A nanobody against a molybdenum cofactor oxidoreductase dimerisation domain

A glutamate sits in a glycine-rich loop of our target, with other acidic side chains nearby and a stretch of strands alongside. The target is a molybdenum cofactor oxidoreductase dimerisation domain-containing protein from Streptomyces, possibly just one domain of it. Every structure and outcome here comes from computation, and none from experiment.

The target sequence: MASQGLPLLFPRYDVPTDGMKTVPAKNGQRIGLAATGHAGYAPGQLTAAKVSFSYDGGETWHAATTAQQGGRWSATVDHADAAGESVTLRTELADANGTSVVQTVDDAYAVR

The starting nanobody: QVQLVESGGGLVQAGGTLKLSCAASGSTFSIKTMAWYRQAPGKQRELVASIQKTGRTHYADSVKGRFTISKDNAENTLYLRMNSLKPEDTAVYYCKARTLNGYDDYEYWGQGTQVTVSS

In silico complex, binder last:
Amino acid sequence: MASQGLPLLFPRYDVPTDGMKTVPAKNGQRIGLAATGHAGYAPGQLTAAKVSFSYDGGETWHAATTAQQGGRWSATVDHADAAGESVTLRTELADANGTSVVQTVDDAYAVR
Amino acid sequence: QVQLVESGGGLVQAGGTLKLSCAASGSTFSIKTMAWYRQAPGKQRELVASIQKTGRTHYADSVKGRFTISKDNAENTLYLRMNSLKPEDTAVYYCKARTLNGYDDYEYWGQGTQVTVSS
Repeated sequence: MASQGLPLLFPRYDVPTDGMKTVPAKNGQRIGLAATGHAGYAPGQLTAAKVSFSYDGGETWHAATTAQQGGRWSATVDHADAAGESVTLRTELADANGTSVVQTVDDAYAVR
Repeated sequence: QVQLVESGGGLVQAGGTLKLSCAASGSTFSIKTMAWYRQAPGKQRELVASIQKTGRTHYADSVKGRFTISKDNAENTLYLRMNSLKPEDTAVYYCKARTLNGYDDYEYWGQGTQVTVSS
């Protein structure tokens, strides 16, 4: 019996960092969002994305604005007053097949 | 799978100093952040201070400059040193640990320790 991949989503992030995994301290920083499937599962088109970010290790959270344009998803994060902080990201994605994921990434990048 | 036990609470005069401890046991290597919260009667539980696995700290504005959070990684013990205590610091203080297991965030809480600051 051939094994089929489980319907699992893996978030992928395109963060325009420098070589030290930092982003500038500014508002309106865009992060690209996508998903891949696990082992042979092909994700449906993403239908929902929610992104939150934290400077205190997940104790308090700020919402990012998410948007879809031309089939591409992005989140906009505001870091103008956050120079020196390390950012924890929390992402919730759903696809058209009803598959969803929540992922938290500690120390995803720093703010310079 | 994390157990937290606070100690060090008590009665202290305003202007005094107190040091709280929180011993962590169990799956402690999965802890990403530890924190102190407090709850005064009739008020919501509020964050006092946090410390990330990397050592980065954050403080509520009401305690900044007076309280210091620290952690002994070898003993898995969280501390809160409280200086210049005020009556408004009176509360039950709780230790919290946040763990990340795969995609799941879990939080664990101690039972709390009472701090009472007399005027």

Numbering runs sequentially along each chain, without an antibody scheme. That glutamate is target Glu59. At the start, binder Lys96 forms a salt bridge with it, Tyr37 hydrogen-bonds to it, and Thr33, Ala35 and Leu47 lie against it. The binder's CDR2 loop faces target Asp56 and Glu85, while CDR3 reaches along target Val101 to Asp106.

Each round makes swaps in the binder and compares the variant with the running best. Swaps are carried forward only when the variant takes that place.

We begin in CDR3: what does Y106R do?

Result: The swap is predicted to be beneficial and enters the running best. Neither tyrosine nor arginine holds a steady contact with the target, although binder Tyr103 now packs against target Phe10. Extra positive charge may suit this acidic site, but the contacts offer no direct explanation.

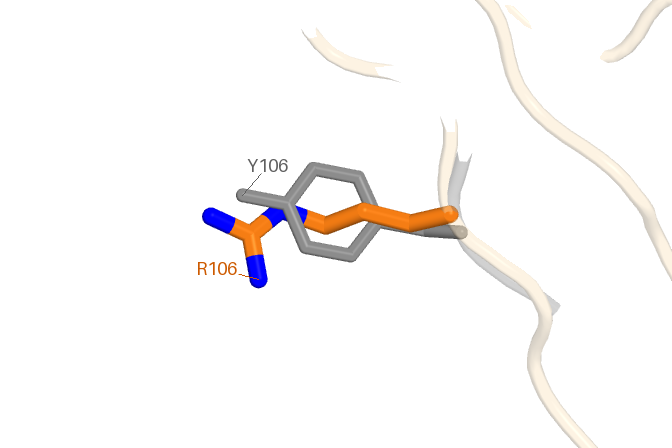
Y106R, with no target residue near enough to draw; close-ups show the old side chain in gray, the new in orange and target residues in blue. Only one of the repeated predictions is pictured each time, with dashes for its possible hydrogen bonds; a bond that most other predictions lack is treated as absent in the text.

What happens with R56N in CDR2 and K96A in CDR3 together?

Result: The pair is computed to be strongly unfavorable, and no reliable binding arrangement emerges. Binder Arg56 had a salt bridge to target Glu85 and a hydrogen bond to the Gly84 backbone, while binder Lys96 paired with target Glu59. Losing these positive charges probably matters, though we cannot divide the blame.

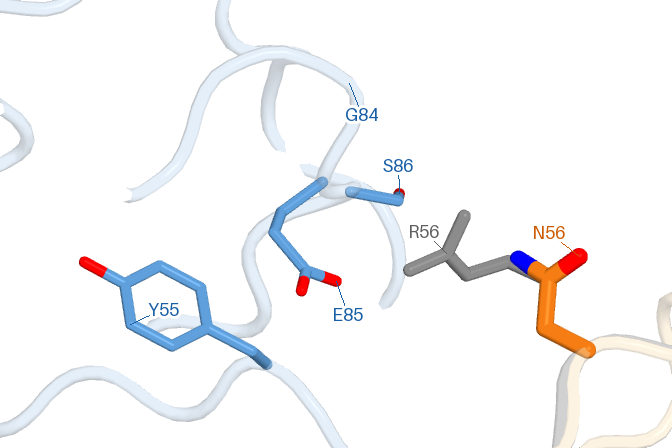
R56N, with the variant laid onto the earlier pose, near target Gly84 and Glu85.

How about R56E combined with L100F in CDR3?

Result: This is predicted to weaken binding greatly, leaving the nanobody without a dependable placement. Glutamate would put a negative charge where arginine paired with target Glu85, and phenylalanine adds bulk where leucine rested on target Thr104. Repulsion is plausible, but either swap could be responsible.

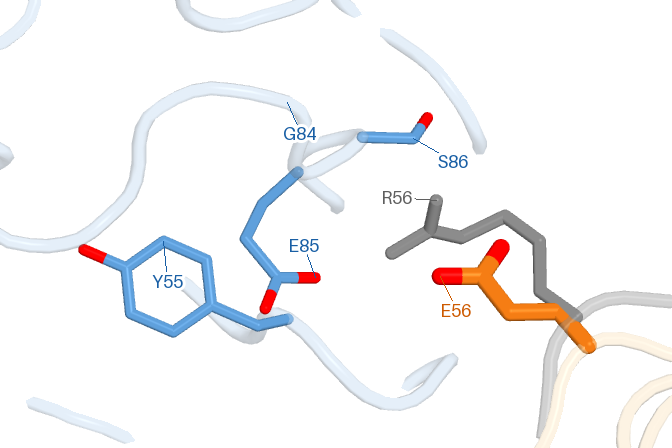
R56E beside target Tyr55, Gly84, Glu85 and Ser86.

What would you expect from Q52R, in CDR2?

Result: It is predicted to be highly deleterious. Binder Gln52 lay against target Asp56 and Gly57, whereas the arginine variant has no trustworthy pose. A positive charge looks attractive beside an aspartate, but this one may be too large for the space.

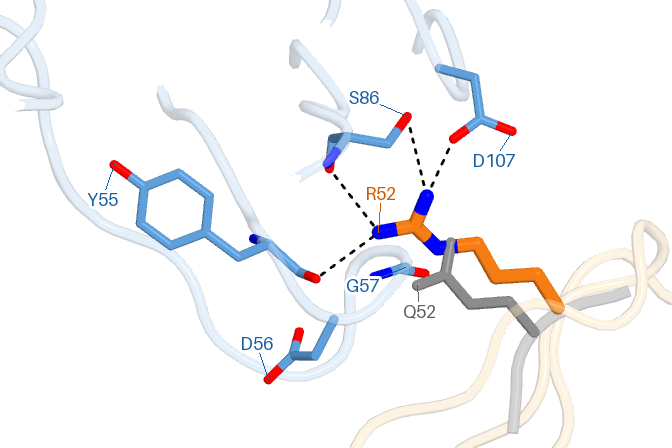
Q52R near target Tyr55, Asp56 and Gly57.

Suppose we make H58F in CDR2 along with L100F?

Result: The combination is predicted to be very harmful. Binder His58 packed against target Asp56, and Leu100 against target Thr104. With phenylalanine at both positions, the complex cannot be modelled with confidence. A nonpolar ring may be a poor neighbor for aspartate, but the swaps are not separated here.

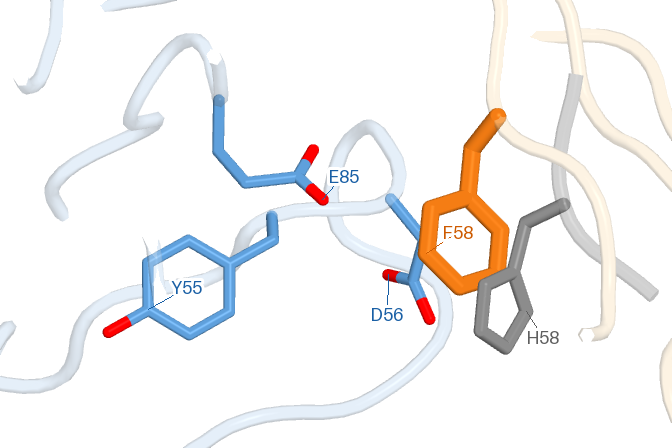
H58F near target Tyr55, Asp56 and Glu85.

And H58Y by itself?

Result: This too is computed to be strongly unfavorable. The histidine's contact with target Asp56 gives way to an uncertain pose. Tyrosine can hydrogen-bond, so the trouble may be its larger ring, which also cannot take a positive charge as histidine can.

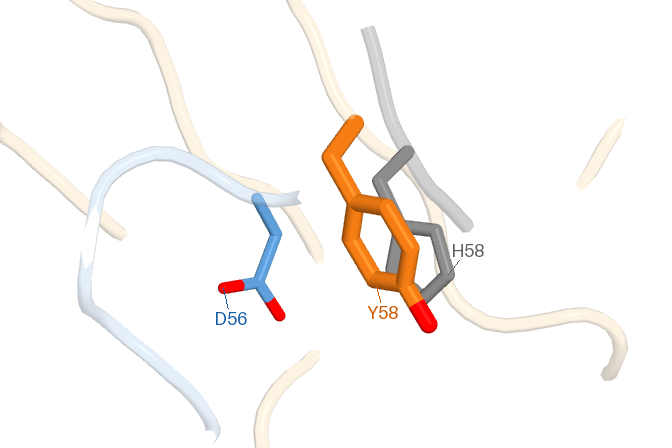
H58Y next to target Asp56.

What does K96V do at the base of CDR3?

Result: Predicted binding weakens sharply, and no credible pose remains. Valine has neither the reach nor the charge to replace lysine's salt bridge with target Glu59. Because this swap stands alone, we have better grounds to infer that the glutamate needs its positive partner.

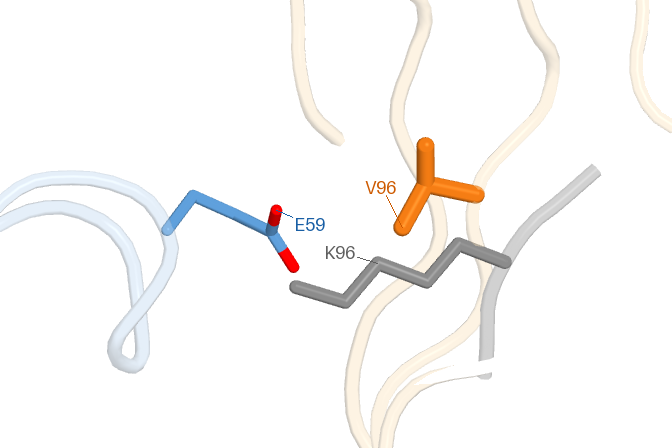
K96V facing target Glu59.

Further along CDR3, how does L100H fare?

Result: The swap is predicted to be markedly deleterious. Histidine makes a hydrogen bond to target Asp106 but gives up leucine's packing against target Thr104. The nonpolar fit is apparently worth more than the new polar contact.

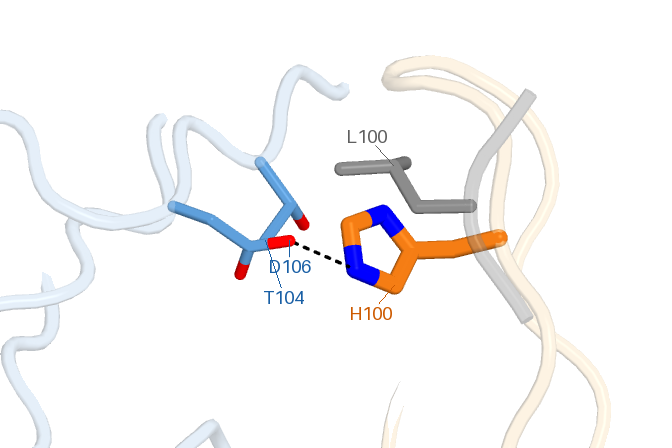
L100H with target Thr104 and Asp106.

What if we shorten a CDR2 side chain with Q52N?

Result: This is predicted to be harmful. Asparagine still touches target Asp56 and adds hydrogen bonds to target Glu85 and the Tyr55 backbone, but it leaves Gly57 and the pose shifts. Binder Lys32 gains a salt bridge to target Asp107, and binder Thr33 and Ser50 engage target Asp56. Meanwhile, binder Thr33 and Arg56 lose their hydrogen bonds to the target backbone, and His58 leaves target Asp56. The rearrangement seems to cost more than it returns.

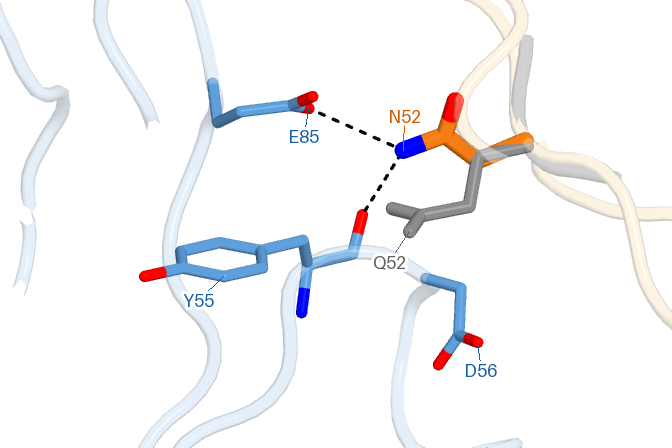
Q52N, with the old binder laid onto the new pose, near target Tyr55, Asp56 and Glu85.

Where does H58R take us?

Result: It is computed to be unfavorable, though less so than tyrosine. Arginine keeps the packing against target Asp56 and adds a salt bridge to target Glu85. Those contacts do not explain the setback, although the broad guanidinium group may fit awkwardly.

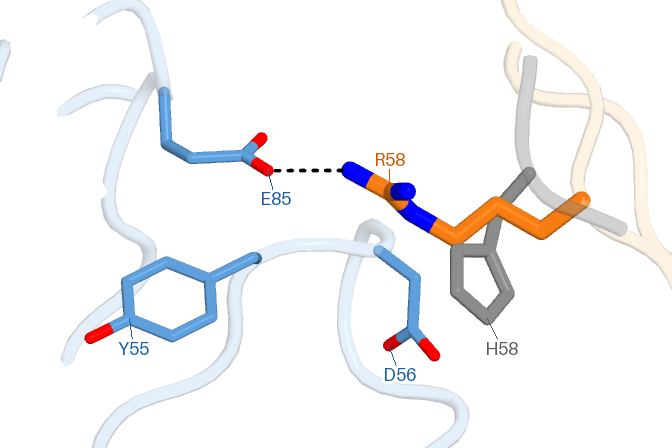
H58R beside target Tyr55, Asp56 and Glu85.

Now consider Q52M: what follows?

Result: The prediction is strongly deleterious, with no settled pose. Methionine is close to glutamine in size but lacks the amide that lay by target Asp56 and Gly57. Taken with arginine and asparagine, this suggests that both length and polarity matter here.

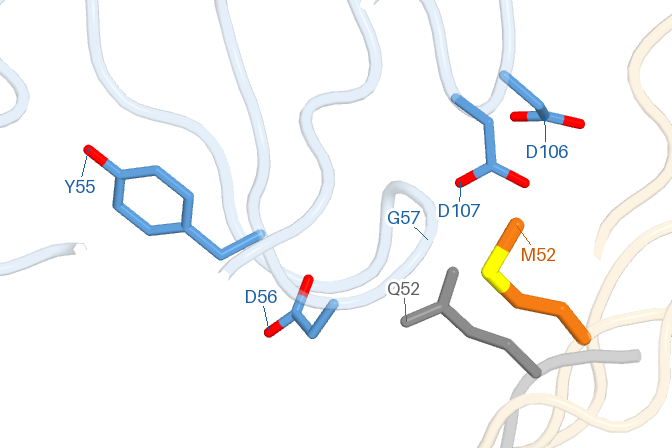
Q52M near target Tyr55, Asp56 and Gly57.

What does D105H do in CDR3?

Result: It is predicted to weaken binding severely. Binder Asp105 hydrogen-bonded to target Thr104, and the histidine variant cannot be placed reliably. A ring is probably a poor substitute for the carboxylate at this spot.

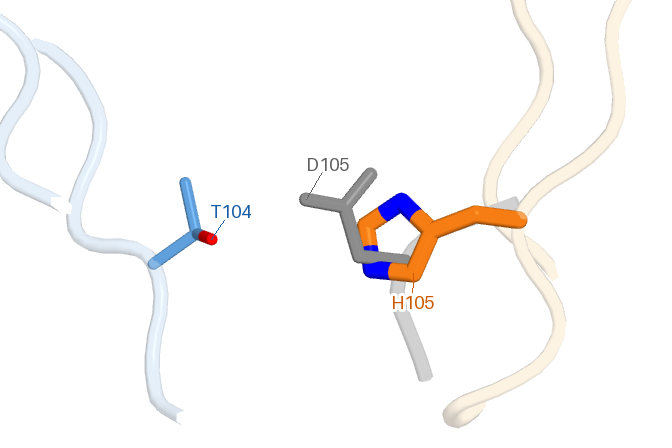
D105H next to target Thr104.

How do H58K in CDR2 and Y103F in CDR3 fare together?

Result: The pair is predicted to be helpful, and both swaps join the running best. Lysine retains histidine's contact with target Asp56 and adds a salt bridge to target Glu85. Phenylalanine gives up tyrosine's hydrogen bond to target Gln103 but still packs against target Phe10, Pro11, Val101 and Gln103, a largely nonpolar patch. Neither swap can claim the credit alone, especially since arginine made the same salt bridge without benefit.

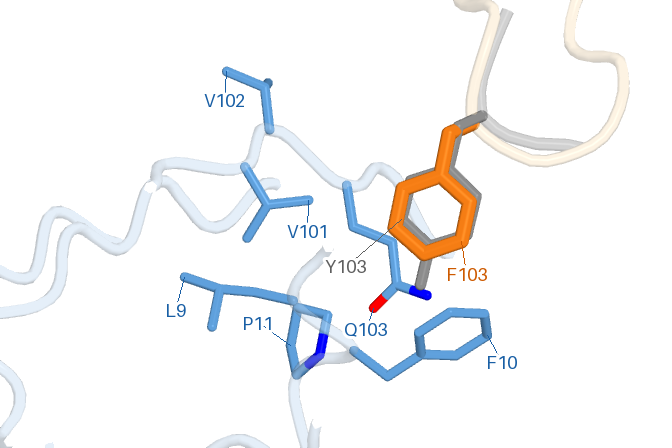
Y103F among target Phe10, Pro11, Val101 and Gln103.

What about R98Q, in CDR3?

Result: This is computed to be highly unfavorable, and the pose becomes uncertain. Binder Arg98 linked separate parts of the site, hydrogen-bonding to the target's Gly57 backbone and forming a salt bridge with its Asp106. Glutamine, shorter and neutral, presumably cannot do both.

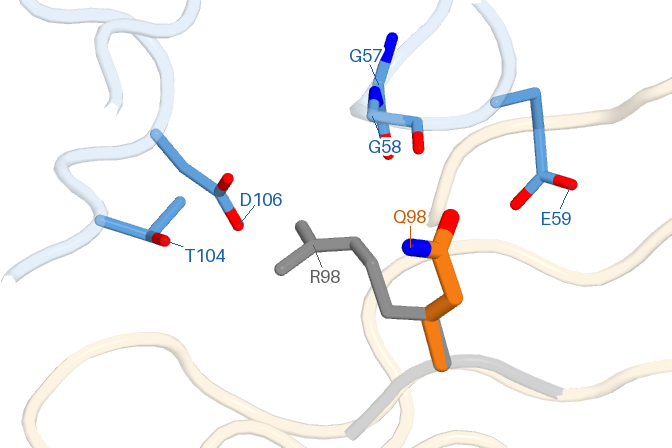
R98Q, with the variant laid onto the earlier pose, near target Gly57, Gly58 and Asp106.

Suppose we combine S50E in CDR2 with D105N?

Result: Together they are predicted to be very harmful, yielding no convincing complex. Binder Ser50 only grazed target Asp56 and Glu59, so glutamate would crowd an acid among acids. Asparagine removes the charge from the side chain that hydrogen-bonded to target Thr104. Either change could account for the loss.

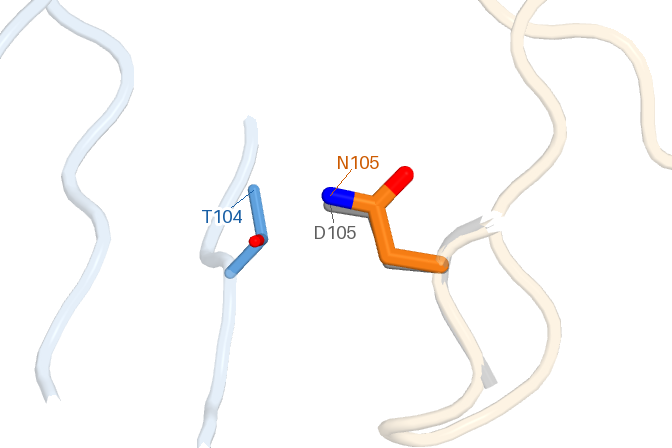
D105N, with the variant laid onto the earlier pose, beside target Thr104.

And S50N with L100Y?

Result: Predicted binding is much weaker. Asparagine reaches further than serine, hydrogen-bonding to the target's Asp56 backbone and touching its Glu59, while tyrosine packs on target Thr104 as leucine did. Binder Thr33 trades its hydrogen bond to target Gly57 for simple packing, and both it and Ala35 lose contact with target Glu59. Binder Lys58 gains contact with target Tyr55. Added bulk may be unseating the acidic loop, though neither swap is isolated.

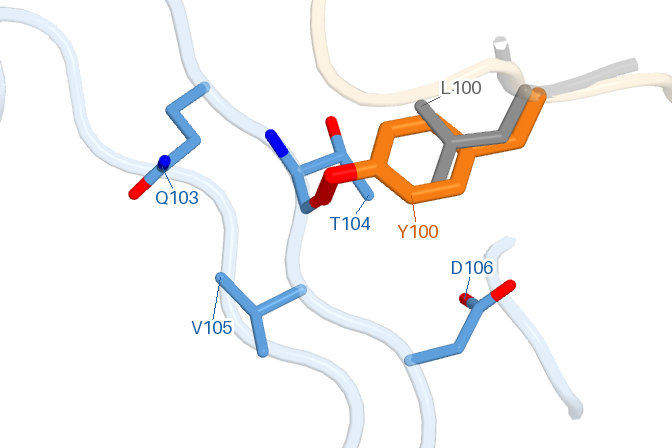
L100Y near target Gln103, Thr104 and Asp106.

How does R98L compare?

Result: It is predicted to be strongly deleterious. Leucine lies against target Gly58 and Glu59 but cannot make arginine's bonds to target Gly57 and Asp106. Binder Gly102 gains a backbone hydrogen bond with target Thr104, while binder Leu47 and Phe103 lose contact with target Glu59 and Pro11, respectively. As with glutamine, the missing reach and charge are the likely cause.

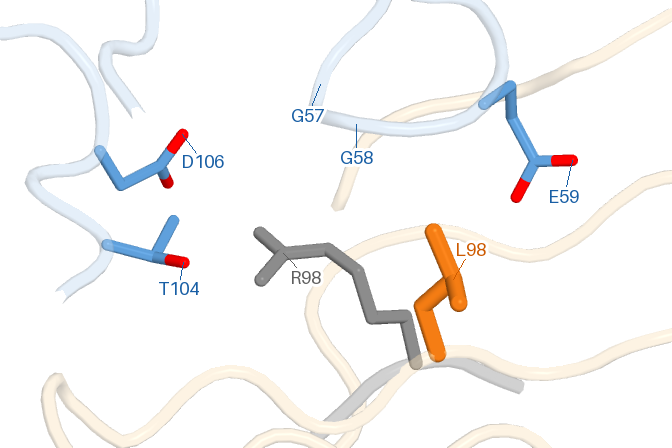
R98L near target Gly57, Gly58, Glu59 and Asp106.

What comes of S50V together with F103W?

Result: The pair is computed to be very unfavorable. Tryptophan covers the same target residues as phenylalanine, and valine presses on target Glu59, which serine only brushed. Binder Leu47 leaves that glutamate, and binder Lys58 picks up target Tyr55. Binder Thr33 moves its hydrogen bond from target Gly57 to Glu59, now merely packing against the glycine. The resemblance to the S50N variant hints at crowding around binder position 50, but tryptophan may contribute.

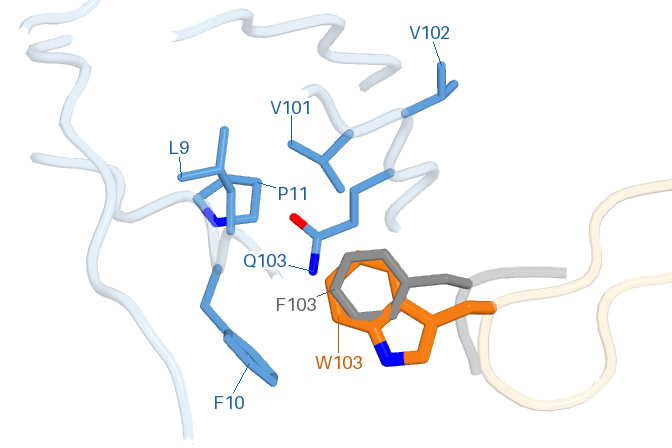
F103W against target Phe10, Pro11, Val101 and Gln103.

What if we lengthen a CDR3 side chain with D105E?

Result: The swap is predicted to strengthen binding and enters the running best. Glutamate keeps aspartate's hydrogen bond to target Thr104, packs against that residue and forms a new salt bridge with target Arg90. Binder Thr33 also gains packing on target Gly57. The extra methylene probably brings the charge within reach of the arginine.

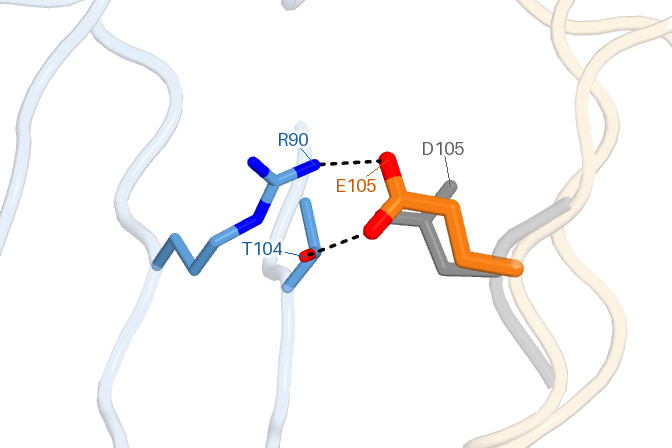
D105E with target Arg90 and Thr104.

The overall best carries H58K, Y103F, D105E and Y106R. It is predicted to be far better than the start, with a confidently modelled interface.

Its sequence: QVQLVESGGGLVQAGGTLKLSCAASGSTFSIKTMAWYRQAPGKQRELVASIQKTGRTKYADSVKGRFTISKDNAENTLYLRMNSLKPEDTAVYYCKARTLNGFDEREYWGQGTQVTVSS

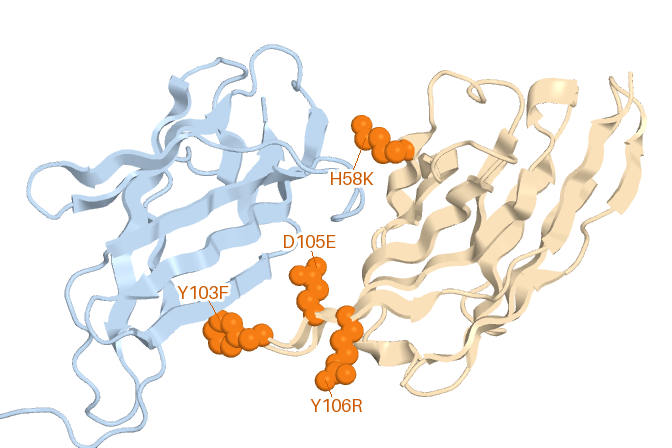
The final complex, with the target in pale blue, the binder in pale orange and the side chains that differ from the start as orange spheres.

So what does this target want? The predictions favor positive side chains placed precisely against its acids: binder Lys96 at target Glu59, and binder Arg98 spanning target Gly57 and Asp106. Binder Arg56 and Lys58 meet target Glu85, though that evidence comes from paired swaps. The favored design also keeps binder Thr33, Ala35, Tyr37 and Leu47 around target Glu59, glutamine at position 52 and a small serine at 50.

Along the target's strands, the predictions favor binder Leu100 against target Thr104, binder Phe103 on the patch around target Phe10, and binder Glu105 reaching target Arg90. Arginine at binder position 106 helps without a steady contact.

They disfavor removing the charges at binder positions 96 and 98, replacing Gln52, or putting tyrosine or arginine at 58 or histidine at 105. Variants with a larger residue at 50 or a ring at 100 also fare poorly, mostly in pairs. A new hydrogen bond or salt bridge is not enough by itself, and the predictions favor additions that leave the existing fit intact.